Mutating a nanobody against a bacterial GNAT acetyltransferase

The target is a bacterial acetyltransferase of the GNAT family: MHAFDIDKLRQPGVTFWSAWFGEEIAGCGALKRLDAWRGELKSMRVADAFLGRGVGRAMLEHLIAEARKRGMRSLWLETGSSAAFTPALRLYESAGFVRCGPFDGYTDDPFSVFMTREL

The starting nanobody, numbered sequentially along its chain, is: QVQLVESGGGLVQTGGSLRLSCAASGRTSSIIRMGWFRQAPGKEREFVSSINWSDGRTFYANSVKGRFTISRDNAKNTVYLQMNSLKAEDTAVYYCAALSMTAVGDGVLRLEEYWGQGTQVTVSS

The predicted pose of the binder on its target:
């Protein structure tokens, strides 16, 4: 979970979740409110030992449901552009996310991919 | 606790069809995904197909795409696997699986996997 930054998860308006099989952490993710209508998915990670078991999709679906419950109309995210992030990009695309430009103070960066979906 | 009961396995000739069923009971409101895996003799268990409970999206292993169709009955907590154009390579024990997720407070989600007993599918020439 190298890219996960706990300090970013303690920011105001950020709610953190962790997912567990028994006593073993399997994944984590966070939902940040950007404004009245928009949320941001942050730090979505699956532990290596649990890859390929549906944890990523389970976490994503949970956060989508939570965003809808909170009245958000769209979700936004930033992720890496390298080949290591291809599984995450496939997951997000399969869940209806499409590529977009930078949002909420992000700048255009060749090492970042930005995505959004309507809720 | 979720219980999974499978049915529909059997012997079929190459090119034939079978429909597997898996009924879930117990604490079914926590189910977020159901699906099918299979295990041929001497091989590791492999993913076949799954369906998300919330939105009905489906996923298939490349080896079965176009031949198998997963579906669900919303009222009965049951998933089906329609297997068409069966090949000898499809011979295996087919297992139903469910992924359950329960919010247990303070941002903690508990994941559990449930498995059926398996049903034999045998494809002969």

Every structure and every effect on binding described here is a computational prediction, not a measurement.

Versus the starting design, our first incumbent, the S54N/L99I mutant is probably the weaker binder. In the nanobody's CDR2, Ser54 only grazes the target's Glu61, while the longer Asn54 hydrogen-bonds to it and rests against both it and Arg57. In CDR3, Leu99 lies against the target's Phe21, but Ile99 gives that up for a faint touch on Arg53. The lost hydrophobic contact may outweigh the new polar one, though the two mutations cannot be judged separately.

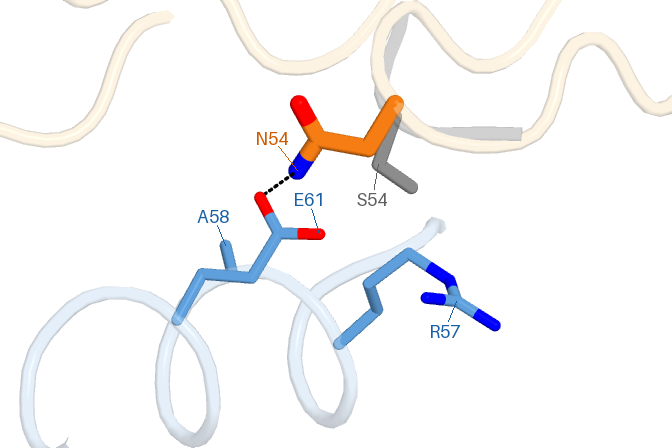
S54N near the target's Arg57, Ala58 and Glu61, with the old binder laid onto the new pose, the old side chain gray, the new one orange and target residues blue. Each close-up shows one of several predicted models, with close polar atoms joined by dashes; the text counts only contacts that most of the models share.

The R110V change, in CDR3, is predicted to be neutral for binding. Arginine and valine alike only brush the target's Trp20. Trading a long, charged side chain for a short, greasy one to so little effect suggests that this position contributes little. The starting design stays.

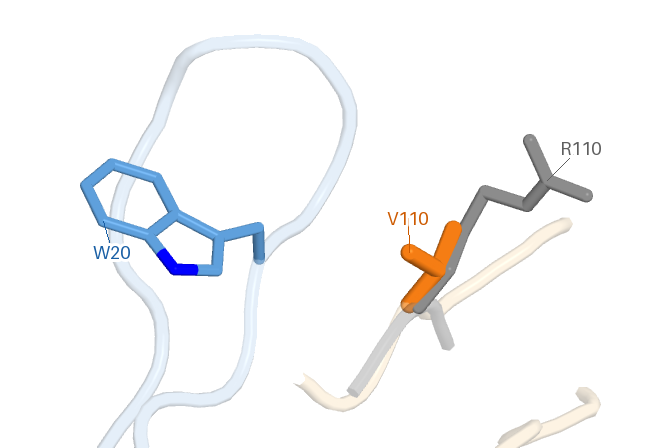
R110V beside the target's Trp20.

For L109G, the prediction is strongly unfavorable. In the incumbent, CDR3's Leu109 nestles among Trp17 and Ala19 on a target strand and Met59 and His62 on a target helix, while its backbone hydrogen-bonds to Ser18 and Trp20. With glycine there, the model finds no reliable way to place the nanobody. Removing the side chain presumably empties a hydrophobic pocket and loosens the backbone that pairs with the strand.

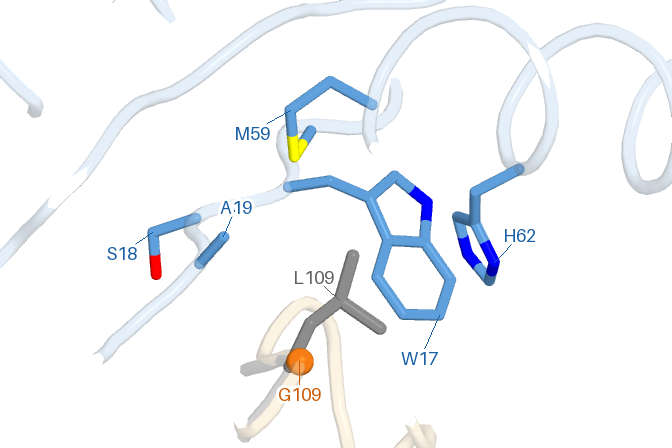
L109G among the target's Trp17, Ser18, Ala19, Met59 and His62.

Against the incumbent, I32L/L109Y is probably a far weaker binder. Ile32, in CDR1, normally sits on Ala58 of the target helix, but this mutant also lacks a trustworthy pose, so there are no new contacts to read. Tyrosine may be too bulky for the pocket that holds leucine, although I32L could share the blame.

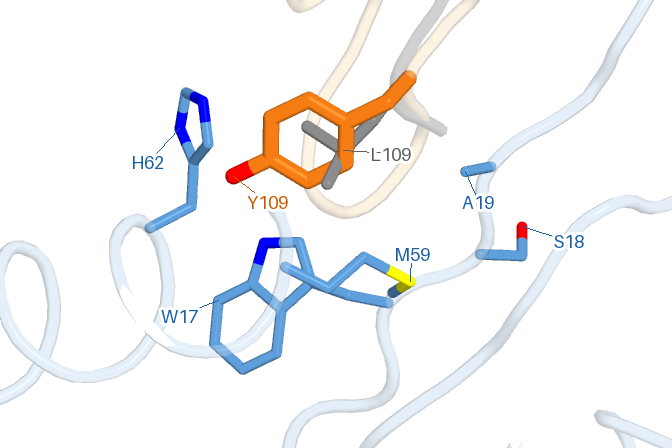
L109Y among the target's Trp17, Ser18, Ala19, Met59 and His62.

The S54G change is expected to help binding, and this mutant becomes the incumbent. Serine's light touch on the target's Glu61 gives way to an equally light one between glycine and the target's Arg57, which hardly explains the gain. Glycine can adopt backbone angles that serine and asparagine find costly, so it may let CDR2 settle more comfortably.

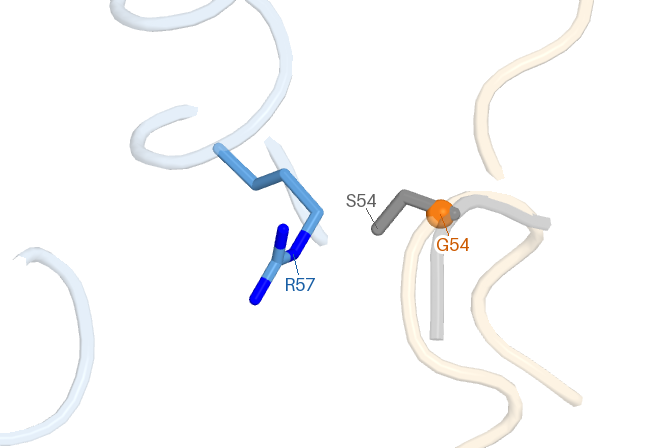
S54G near the target's Arg57, with the old binder laid onto the new pose.

I32L/D55E/R110S comes out as unfavorable in the prediction. The incumbent's Ile32 touches both Val55 and Ala58 on the target helix, whereas leucine keeps only Ala58. CDR2's Asp55 leans on the target's Arg57, but glutamate finds no stable partner. Arg110, which in this incumbent hydrogen-bonds to the backbone of the target's Gly22, becomes a serine that just skims Trp20.

The whole nanobody also shifts. Its Asn52 gains a hydrogen bond to the target's Glu61 and its Phe59 meets the target's Arg57, but its Met101 leaves the target's Met59. Its Arg33 abandons the target's Gly52 and Arg53 and ends up near Arg57, where like charges would repel. No single mutation can be held responsible.

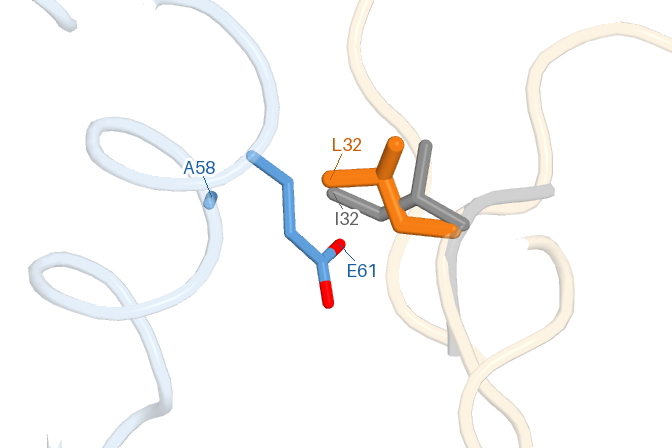
I32L near the target's Ala58 and Glu61, with the old binder laid onto the new pose.

Compared with the incumbent, V108I/E112D is probably the stronger binder, and both CDR3 mutations carry forward. Val108 only skirts the target's Trp17, Ser18 and Trp20, whereas Ile108 settles against Trp20. Position 112 has marginal contact with the target's Phe21 as either acid. Isoleucine's extra carbon reaching an aromatic ring is the likelier explanation, though neither mutation is tested alone.

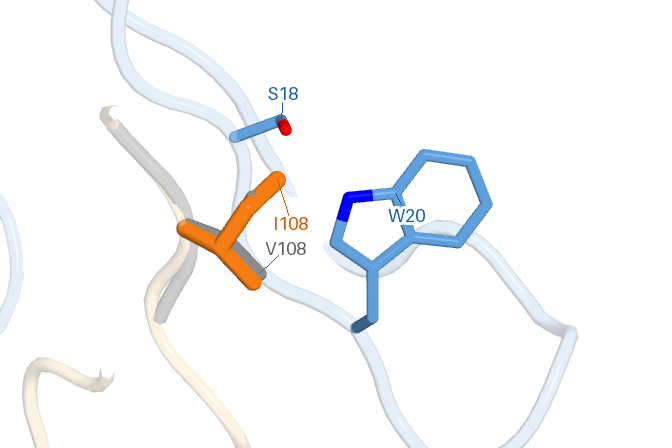
V108I beside the target's Ser18 and Trp20.

The I32L change, now on its own, is predicted to hurt binding badly. Once more, leucine holds on to the target's Ala58 but loses Val55. The two side chains have the same atoms, but isoleucine branches closer to the backbone, and that shape seems to suit the helix surface. This also makes I32L a plausible contributor to the earlier losses that included it.

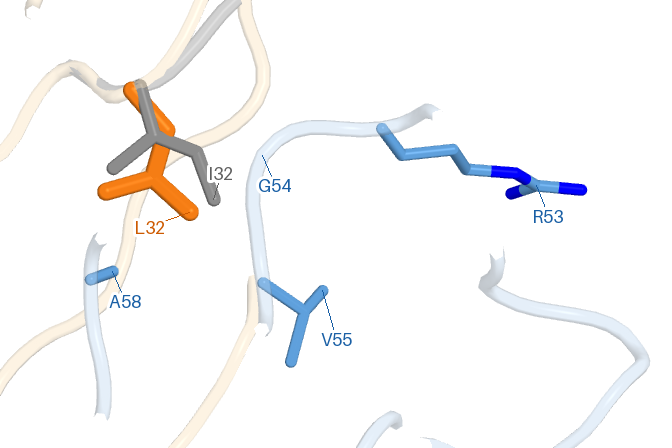
I32L beside the target's Arg53, Gly54, Val55 and Ala58.

For R33K/F59Q/G107V, the computed effect is unfavorable. In CDR1, Lys33 does what arginine does, hydrogen-bonding to the backbone of the target's Gly52 and lying against Arg53. CDR2's position 59 is barely in reach of that glycine before or after. In CDR3, Val107 keeps the backbone bond to the target's Ser18 and adds contact with Phe16 and Trp17. The visible loss is elsewhere, as the nanobody's Asn52 no longer bonds to the backbone of the target's Gly52. That may matter more than the added packing, but which mutation causes it is unclear.

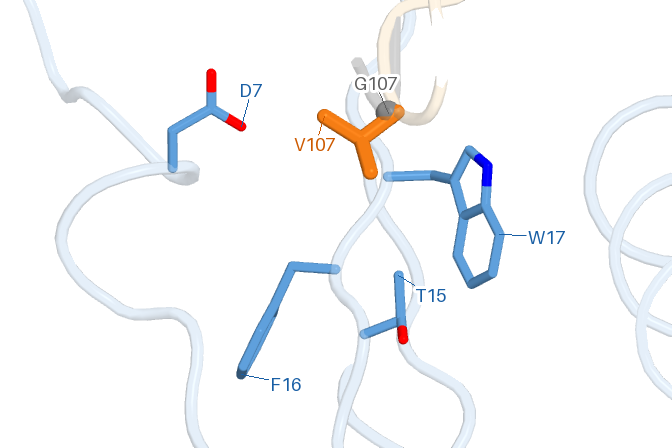
G107V near the target's Asp7, Thr15, Phe16 and Trp17.

Next to the incumbent, R33K/D55E/L99Y is likely a much weaker binder. Lys33 again preserves arginine's contacts, and Glu55 turns a glancing contact with the target's Arg57 into a salt bridge. However, Leu99, which now rests on the target's Arg53, becomes a tyrosine that only grazes Phe21, Phe50 and Arg53. The nanobody also loses the Asn52 bond to the target's Gly52 and the contact between Ile108 and the target's Trp20. A poorly fitting ring could be unsettling the interface, though the Asn52 bond has now vanished in both mutants carrying R33K.

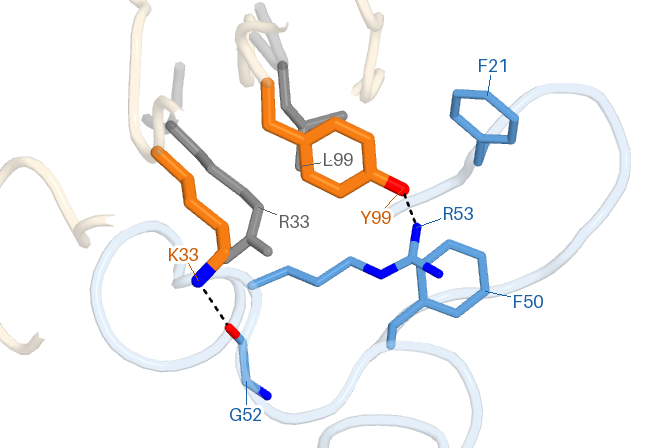
R33K and L99Y near the target's Phe21, Phe50, Gly52 and Arg53.

The R33Q/D106G/R110K change is predicted to help binding, and all three mutations enter the incumbent. Gln33 retains the bond to the backbone of the target's Gly52 and the packing against Arg53, and adds a hydrogen bond to that arginine. A neutral amide is a natural partner here, since arginine or lysine puts one positive charge beside another. CDR3's position 106 has no lasting target contact either way, and Lys110 brushes the target's Trp20 just as arginine does. The contacts point to R33Q, without isolating it.

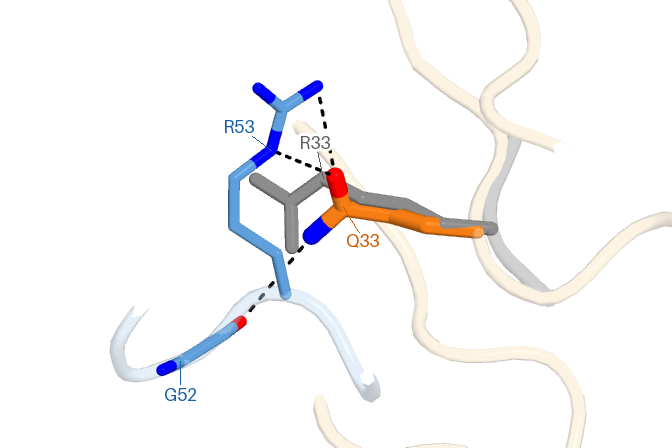
R33Q beside the target's Gly52 and Arg53.

M101A is strongly unfavorable in the model. CDR3's Met101 lies across Ala58 and Met59 on the target helix, and alanine can scarcely reach Ala58. The nanobody moves, bringing its Asn52 onto the target's Arg57, its own Arg57 onto the target's Ser94, and its Leu99 onto the target's Phe21. Meanwhile Ile32 slips off the target's Val55, and Gln33 loses its bonds to the target's Gly52 and Arg53. Methionine's long hydrophobic side chain appears to brace the whole arrangement.

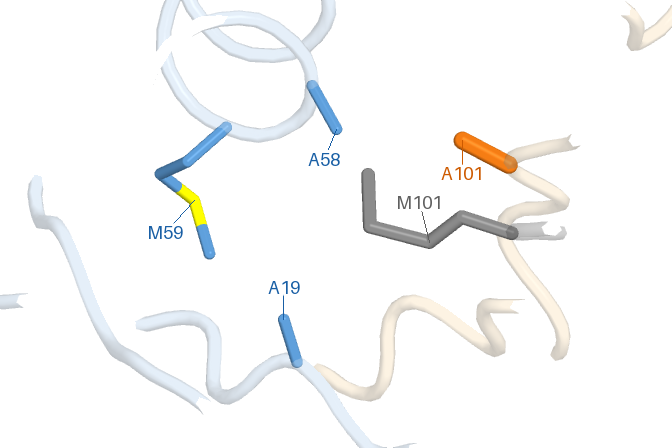
M101A near the target's Ala19, Ala58 and Met59.

Versus the incumbent, L99Y/G107F is probably the weaker binder. Tyr99 again makes only slight contact with the target's Arg53, where leucine sits snugly. Phe107 keeps the backbone bond to the target's Ser18 and adds packing on Thr15 and Trp17, but the nanobody's Leu111 loses the target's Val55. As with valine, new contacts at 107 come without a net predicted gain, although a companion mutation may mask a benefit in both cases.

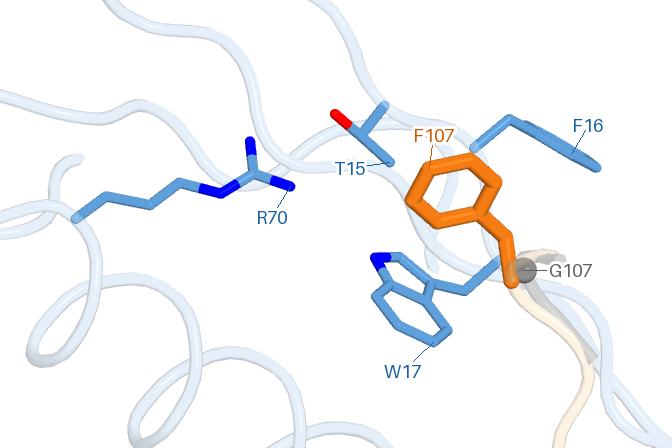
G107F near the target's Thr15, Phe16, Trp17 and Arg70.

The N52Y/F59H/L111Y change is expected to hurt binding severely. In the incumbent, CDR2's Asn52 bonds to the backbone of the target's Gly52 and leans on Arg53, while Phe59 covers that glycine. Their replacements both leave this target loop, Tyr52 hydrogen-bonding to Glu61 and His59 to the backbone of Ser94. CDR3's Leu111 fits among the target's Trp20, Phe21, Phe50 and Val55. Tyr111 keeps the backbone bond to Trp20, but trades packing on Trp20 and Phe50 for Ala58 and a bond to the backbone of Arg53.

The pose moves too. The nanobody's Met101 picks up the target's Ala19, but Ile32 loses the target's Val55, Gln33 loses its hydrogen bonds, and the nanobody's Arg57 approaches the like-charged Arg117 of the target. The larger tyrosines may be prying the nanobody out of place, though the blame cannot be divided.

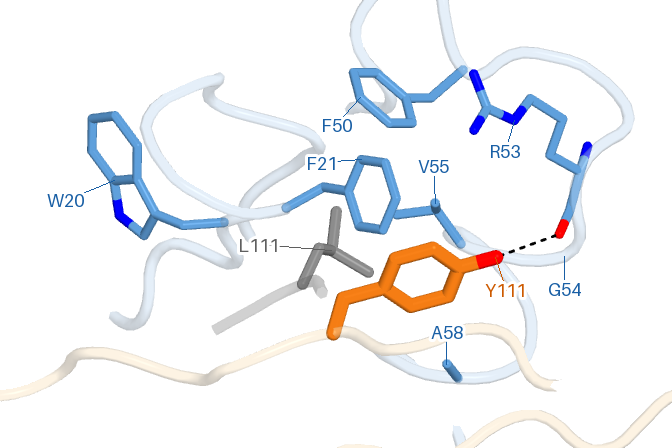
L111Y among the target's Trp20, Phe21, Phe50, Arg53, Gly54, Val55 and Ala58.

For E113L, the model shows essentially no effect, and the incumbent keeps its glutamate. In CDR3, Glu113 rests on the target's Phe21 and forms a salt bridge with Arg53, while leucine keeps only the Phe21 contact. The salt bridge may be worth little, or a greasier contact with the ring may compensate for it.

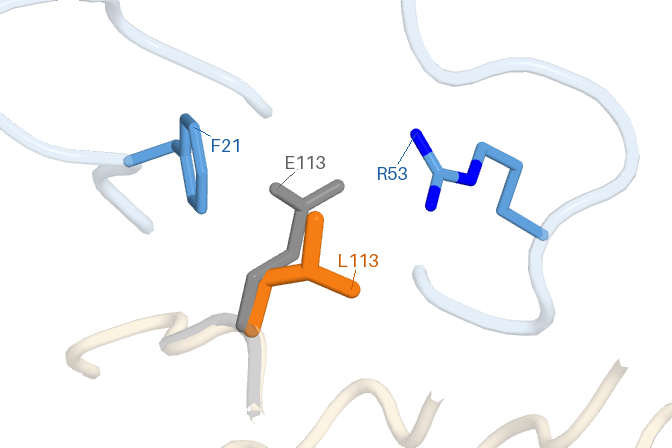
E113L beside the target's Phe21 and Arg53.

The best design overall carries R33Q/S54G/D106G/V108I/R110K/E112D, has a confidently modelled interface, and is predicted to bind far better than the start. Its sequence is: QVQLVESGGGLVQTGGSLRLSCAASGRTSSIIQMGWFRQAPGKEREFVSSINWGDGRTFYANSVKGRFTISRDNAKNTVYLQMNSLKAEDTAVYYCAALSMTAVGGGILKLDEYWGQGTQVTVSS

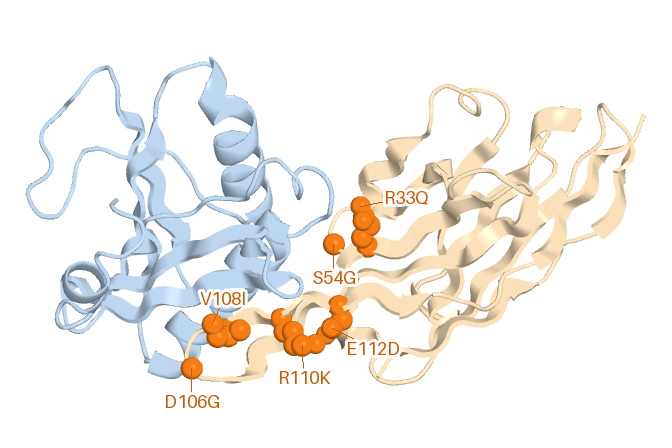
The final complex, with the target pale blue, the binder pale orange and side chains that differ from the start shown as orange spheres.

For this target, the predictions favor a CDR3 that pairs with the strand at Ser18 and Trp20 through the backbone of nanobody positions 107, 109 and 111, with well-fitted hydrophobic side chains around it. Leu109 fills the pocket between strand and helix, Met101 and Ile32 cover the helix, Leu111 sits in the cluster around the target's Phe21, and Ile108 meets its Trp20. At the target's Gly52 and Arg53, the favored design offers neutral hydrogen-bonding partners in Gln33 and Asn52, with Leu99 and Phe59 packed alongside. Nearby, glycine is preferred at nanobody position 54, and Asp55 forms a salt bridge with the target's Arg57.

Nanobody positions 110 and 113 look tolerant. The predictions argue against stripping the side chain from 101 or 109, or swapping Ile32 for leucine. Less directly, they discourage tyrosine at 52, 99, 109 or 111, and positive charge facing the target's arginines. Extra contacts are not favored when they come at the cost of the grip on the target's helix and neighboring loop.